Nanobody design against thioredoxin-like protein YdfQ

The target is thioredoxin-like protein YdfQ from Prolixibacter.

Target sequence: MHFEELVETEALVLLYFTGPNCSVCHVLRPKVEALVQSEFPKVAFRAVSVDQEPELAASFSVFTVPTVIFFAEGKETFRKVRAFSLDELQGDMSRIYRFFED

Starting nanobody sequence: QVQLVESGGGPVEAGGSLRLSCAASGRTGNILYMAWFRQAPGKEREFLSVLNLLLNETSIADSVKGRFTMSRDPAKITVYLQMNGLKPEDTAVYYCAAAGGSRRRPLRLDEDYLDWGQGTQVTVSS

Predicted complex (target, then binder):
Amino acid sequence: MHFEELVETEALVLLYFTGPNCSVCHVLRPKVEALVQSEFPKVAFRAVSVDQEPELAASFSVFTVPTVIFFAEGKETFRKVRAFSLDELQGDMSRIYRFFED
Amino acid sequence: QVQLVESGGGPVEAGGSLRLSCAASGRTGNILYMAWFRQAPGKEREFLSVLNLLLNETSIADSVKGRFTMSRDPAKITVYLQMNGLKPEDTAVYYCAAAGGSRRRPLRLDEDYLDWGQGTQVTVSS
Repeated sequence: MHFEELVETEALVLLYFTGPNCSVCHVLRPKVEALVQSEFPKVAFRAVSVDQEPELAASFSVFTVPTVIFFAEGKETFRKVRAFSLDELQGDMSRIYRFFED
Repeated sequence: QVQLVESGGGPVEAGGSLRLSCAASGRTGNILYMAWFRQAPGKEREFLSVLNLLLNETSIADSVKGRFTMSRDPAKITVYLQMNGLKPEDTAVYYCAAAGGSRRRPLRLDEDYLDWGQGTQVTVSS
């Protein structure tokens, strides 16, 4: 999987970093996916398992899970680490997403 | 619709300076890029500079690097082109252009931009 290429080629990307022993990650992931599908349809969503992609996680400086990173135009615009609400995520994504709405 | 209005052009002696402004109005909420181009008589339109309004990143053409600087007003959708060390070959109509984020990267071709100003004339005397 070439997540670096995805970030460079797609206008908007949300990476969701997760792991097999993270129960919070497994509960939160479907809620984040649903939010993206309903409110941010232009955003490419991808989950990254840190145990299967440890070098990738390190290259994005991801040291704990869950972590989300939102990329616009190939650049990280924000990240949220461990404890965040869907409302906070939606608000932060909305401030940037408006530039890409028709 | 977006309206772009350039100002600040005019006659100037070689070696002089000018500051161009471009003010955007209308439906400006999804403007991501603002750019400067110029067109000298009988020549193709030439890319000069582009600013990404979200990331505050600029790119400038090699031909004017070190002499021209692009900036913005933090309070409104207005960009500037500071032109120093002007030469007779800088004589041209200078255009402001804007584009949204539906394109992947800031682009250097005039067809990459949807909204254009009317242009402002810069004339550099020798």

Every structure and outcome here is a computer prediction, not a measurement.

The first variant carries Leu54Tyr in CDR2 and Ser102Asp in CDR3, numbered sequentially along the chain. Relative to the starting design, our initial template, these swaps make a poorer predicted binder. Neither design settles into a reliable position on the target, so no contacts explain the difference.

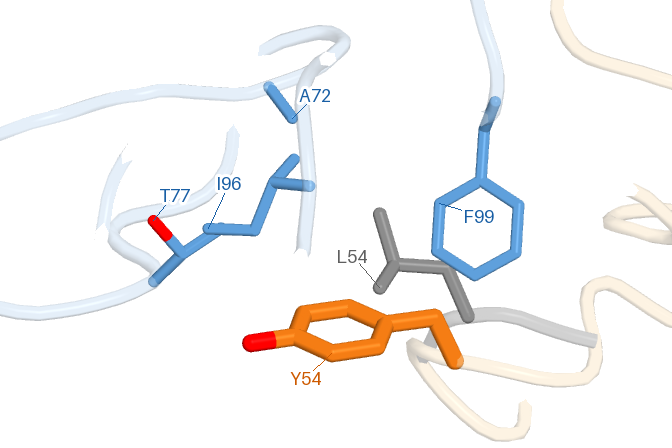
Leu54Tyr, with the old side chain in gray, the new one in orange and target Ala72, Thr77, Ile96 and Phe99 in blue. Only one of the repeated predictions is pictured each time, with dashes for its possible hydrogen bonds; a bond that most other predictions lack is treated as absent in the text.

With Gly29Arg in CDR1 and Ser102Gly in CDR3, predicted binding improves, and this variant becomes the template. A credible complex now appears. Binder Arg29 forms a salt bridge with target Glu101 and rests against target Arg98, to which its backbone also hydrogen-bonds. The backbone of binder Gly102 bonds to target Glu73. Charge pairing and a more flexible loop may both help, but their effects cannot be separated.

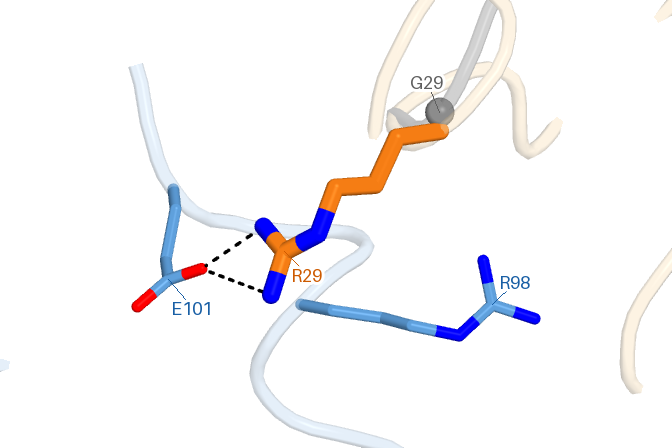
Gly29Arg beside target Arg98 and Glu101.

With the template as the baseline, Arg29Gln and Gly102Ser lower predicted affinity. The binder can no longer be placed with confidence. Neutral glutamine cannot form the salt bridge to target Glu101, and serine may restrict the backbone that reaches target Glu73. Either could account for the loss.

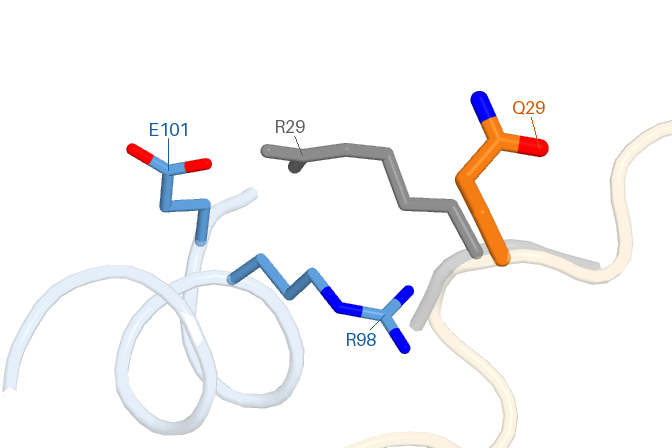
Arg29Gln beside target Arg98 and Glu101.

Asn30Asp in CDR1 makes the nanobody a poorer predicted binder. In the template, Asn30 hydrogen-bonds to the backbone of target Glu101, whereas the variant has no dependable placement. Aspartate has nearly the same shape, so the likely cause is chemical: it gives up the amide's hydrogen-bond donor and brings negative charge to the target's acidic tail.

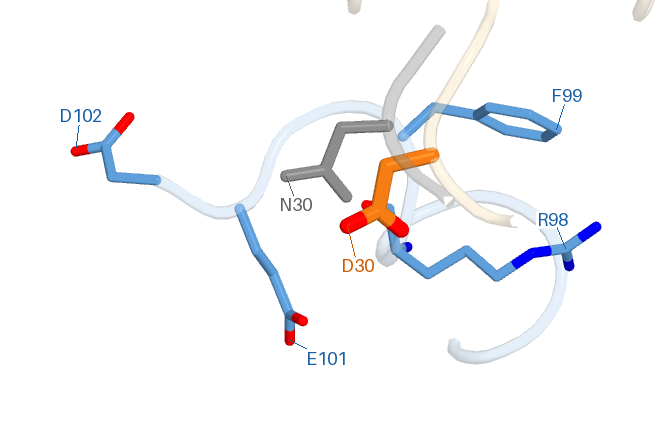
Asn30Asp with target Arg98, Phe99, Glu101 and Asp102.

With Tyr33Ser in CDR1 and Gly101Ile in CDR3, modelled binding worsens sharply, and no convincing complex forms. The template's Tyr33 lies against target Glu73 and hydrogen-bonds to it, while its Gly101 bonds backbone to backbone with target Phe99. Serine may be too short to replace the tyrosine, and branched isoleucine may obstruct the close approach of the two backbones.

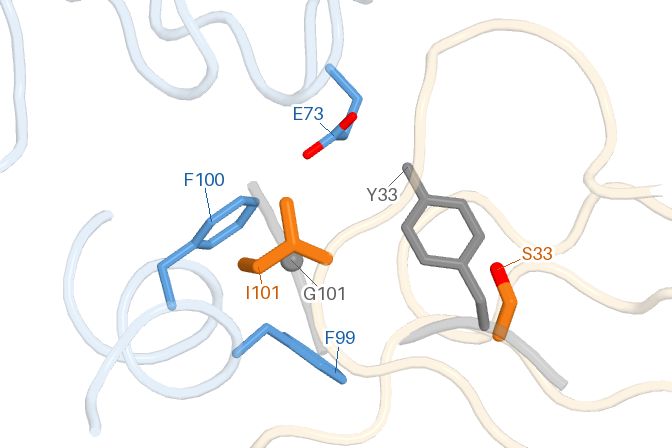
Gly101Ile and Tyr33Ser with target Glu73, Phe99 and Phe100.

Against the same template, Arg29Lys and Gly101Arg greatly lower expected affinity, leaving the binding geometry uncertain. Lysine keeps the positive charge that pairs with target Glu101, though with shorter reach. Arginine in place of glycine is the more drastic swap and could disrupt the backbone bond to target Phe99, but this pair does not isolate it.

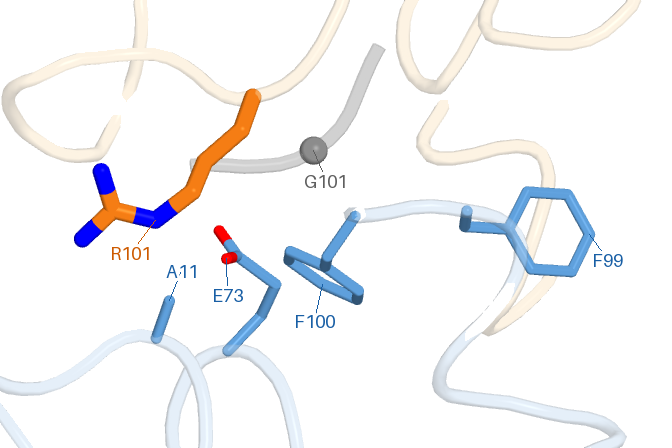
Gly101Arg with target Ala11, Glu73, Phe99 and Phe100.

Gly100Ser in CDR3 makes a better predicted binder and joins the template. Both glycine and serine only graze target Phe99, and the bond from binder Gly102 to target Glu73 disappears, so the contacts do not explain the gain. One possibility is that serine steadies the loop, since it allows fewer backbone shapes than glycine.

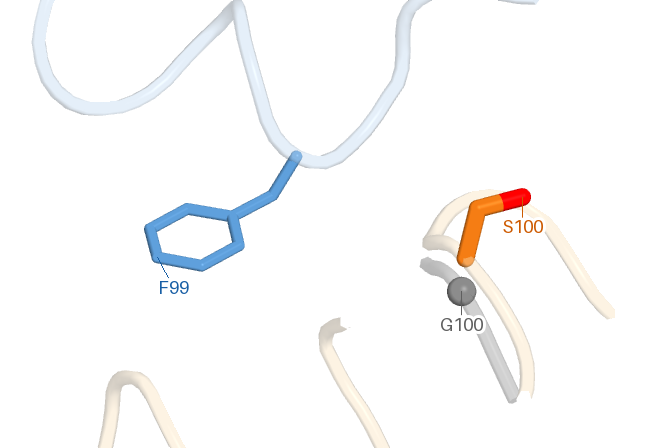
Gly100Ser near target Phe99.

With Leu55Arg in CDR2 and Gly102Val in CDR3, computed binding worsens greatly, and the variant has no reliable placement. The template's Leu55 rests on target Lys75, where arginine would bring like charges together. Its Gly102 only brushes target Ala11, Glu73 and Phe100, but valine could crowd that spot or distort the loop.

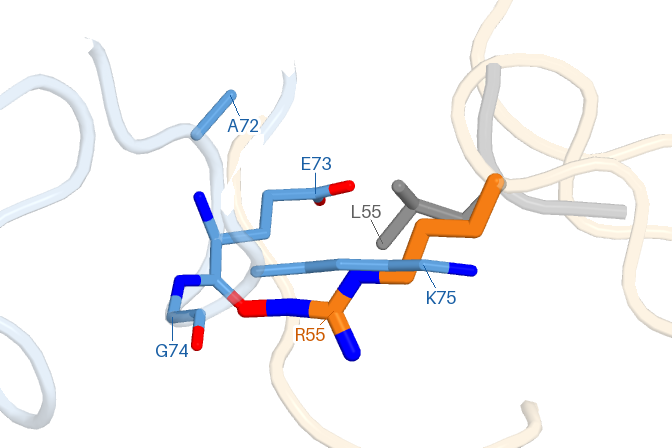
Leu55Arg with target Ala72, Glu73, Gly74 and Lys75.

Asn30Leu and Ser100Thr take predicted affinity far below the template's, with no trustworthy complex to inspect. Binder Asn30 now lies against target Phe99 as well as bonding to the backbone of target Glu101, and a leucine side chain cannot make that bond. Threonine adds a branch where serine makes only faint contact, and its share of the loss is unknown.

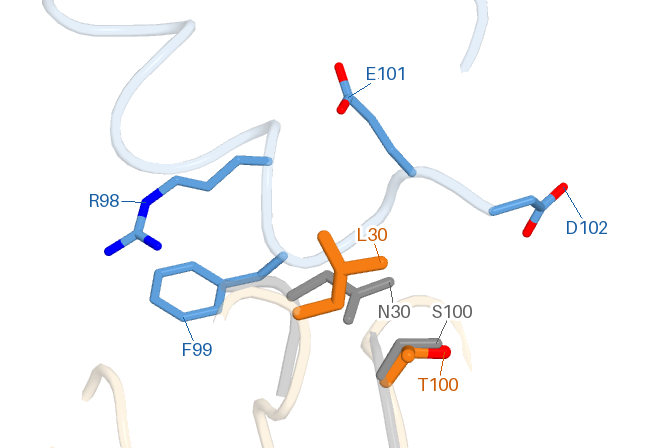
Asn30Leu and Ser100Thr with target Arg98, Phe99, Glu101 and Asp102.

Relative to the template, Asn30Arg makes a poorer predicted binder. Arginine touches target Glu101 and Asp102 and hydrogen-bonds to both backbones, but gives up asparagine's contact with target Phe99. A positive charge seems suited to this acidic tail, yet the fit of a short amide apparently matters more.

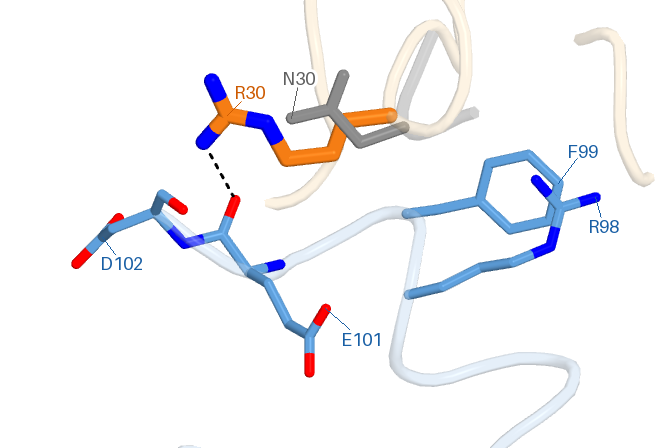
Asn30Arg with target Arg98, Phe99, Glu101 and Asp102.

With Arg27Asn in CDR1 plus Ser100Asn and Arg105Tyr in CDR3, predicted binding worsens. Binder position 27 loses a glancing contact with target Asp102, and position 100 stays marginal. Tyr105 leans on target Glu73 but cannot replace the arginine's salt bridge, a plausible cost. Elsewhere, binder Tyr33 gains packing and Gly102 a backbone bond with that glutamate, while Leu32 slips off it and Asn30 leaves target Phe99.

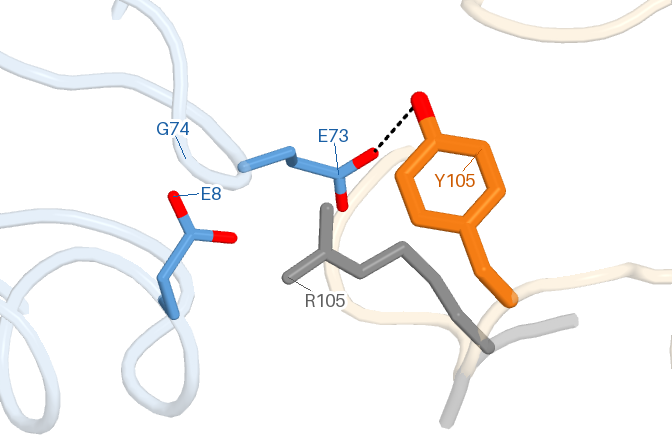
Arg105Tyr with target Glu8, Glu73 and Gly74.

Tyr33Lys in CDR1 and Leu114Ala in CDR3 raise predicted affinity, and both enter the template. Lysine replaces tyrosine's hydrogen bond to target Glu73 with a salt bridge, and binder Arg104 now settles against the same glutamate. Neither residue at binder position 114 makes lasting contact. The new charge pair is the likelier explanation, although alanine could act indirectly through loop shape.

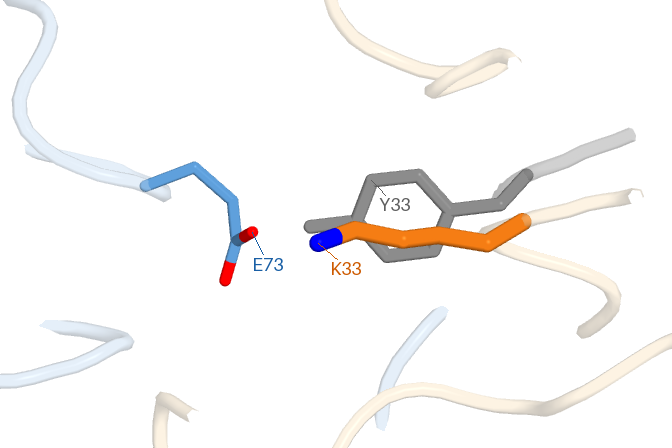
Tyr33Lys beside target Glu73.

Leu54Thr and Leu55Tyr in CDR2 make a much poorer predicted binder, whose position on the target is uncertain. In the template, Leu54 nestles against target Ile96 and Phe99, and Leu55 against target Glu73 and Lys75. Small, polar threonine probably covers the hydrophobic helix patch poorly, while tyrosine's hydroxyl may be hard to accommodate.

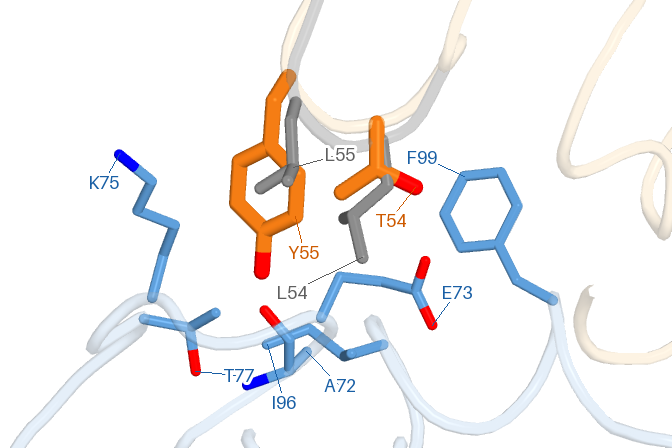
Leu55Tyr and Leu54Thr laid onto the earlier design's pose, with target Ala72, Glu73, Lys75, Thr77, Ile96 and Phe99.

With Leu107Pro in CDR3, modelled binding worsens. Neither residue makes steady contact with the target, so proline presumably acts by constraining the loop. Binder Arg104 loses its contacts with target Glu8 and Glu10, binder Leu54 leaves target Ile96, and binder Arg29 approaches the like charge of target Arg98. New hydrogen bonds from binder Gly102 and Arg105 to target Glu73 and Glu8, respectively, seem not to compensate.

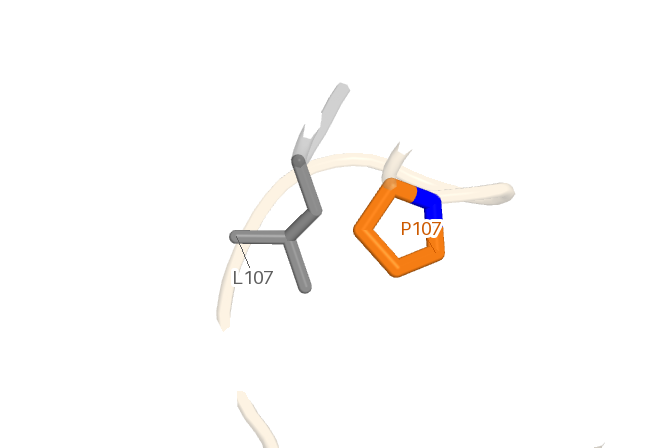
Leu107Pro, with no target residue near enough to draw.

With the template as the baseline, Leu55Phe in CDR2 plus Arg104Asn and Pro106Phe in CDR3 raise computed affinity, and all three are kept. Binder Phe55 stays on target Lys75 and trades Glu73 for Ala72 and Thr77, suggesting that a broad nonpolar ring suits these strands. Binder Asn104 gives up arginine's contacts with target Glu8, Glu10 and Ala11 and only skims Glu73, while position 106 still makes no steady contact. Meanwhile, binder Arg103 meets target Ala11, and binder Gly102 and Arg105 gain hydrogen bonds to target Glu73. The ring, the rearranged loop or both could be responsible.

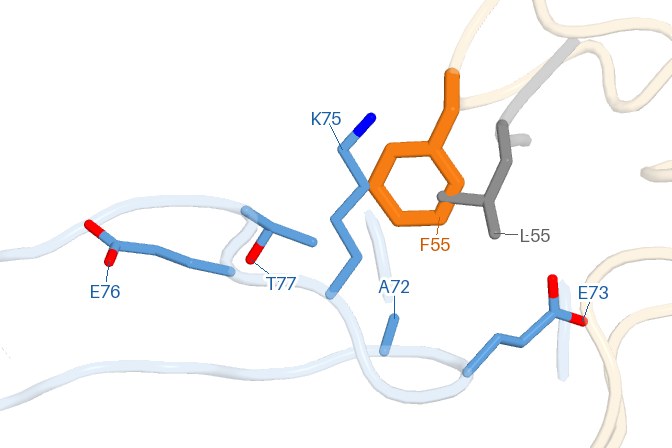
Leu55Phe with target Ala72, Glu73, Lys75, Glu76 and Thr77.

Ser100Ile and Arg103Lys in CDR3 make a roughly equivalent predicted binder, so the template stays. Lysine touches target Thr9 and Ala11 but lacks arginine's bond to the Thr9 backbone. Isoleucine only brushes target Phe99, Glu101 and Asp102, and binder Asn30 loses its contact with Phe99. Both positions appear to allow some variation, unless opposing effects cancel.

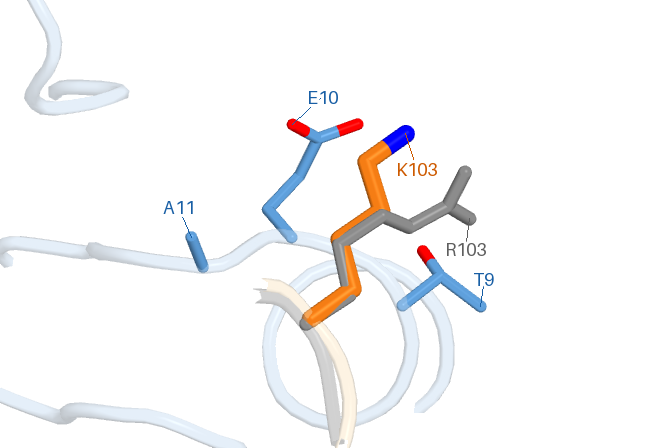
Arg103Lys with target Thr9, Glu10 and Ala11.

The best design carries Gly29Arg, Tyr33Lys, Leu55Phe, Gly100Ser, Ser102Gly, Arg104Asn, Pro106Phe and Leu114Ala. It is predicted to bind far better than the start, through a confidently modelled interface.

Final sequence: QVQLVESGGGPVEAGGSLRLSCAASGRTRNILKMAWFRQAPGKEREFLSVLNLLFNETSIADSVKGRFTMSRDPAKITVYLQMNGLKPEDTAVYYCAAASGGRNRFLRLDEDYADWGQGTQVTVSS

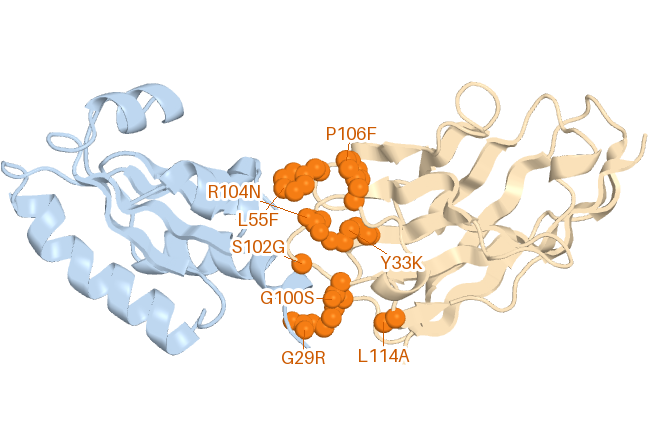
The final complex, with the target in pale blue, the binder in pale orange and side chains that differ from the start as orange spheres.

The predictions favor a binder that surrounds Glu73, in a target loop, with positive charge and hydrogen-bond donors. Binder Lys33 supplies the salt bridge, Asn52, Arg105 and the Gly102 backbone add hydrogen bonds, and Leu32 packs alongside. At the target's last helix and tail, they favor binder Arg29 paired with target Glu101, a short amide at binder position 30, and hydrophobic Leu54 against target Ile96. Along the target's strands, a nonpolar ring at binder position 55 covers Ala72, Lys75 and Thr77, while binder Glu57 pairs with that lysine. Binder Arg103 extends the interface to target Thr9 and Ala11.

Within CDR3, the predictions prefer serine to glycine at 100 and favor keeping glycine at 101 and 102, where the backbone makes the bonds. They argue directly against aspartate or arginine at binder position 30 and proline at 107. With less certainty, because the swaps come in pairs, they also disfavor bulk at 101 or 102, a small polar residue at 33 or 54, and positive charge at 55.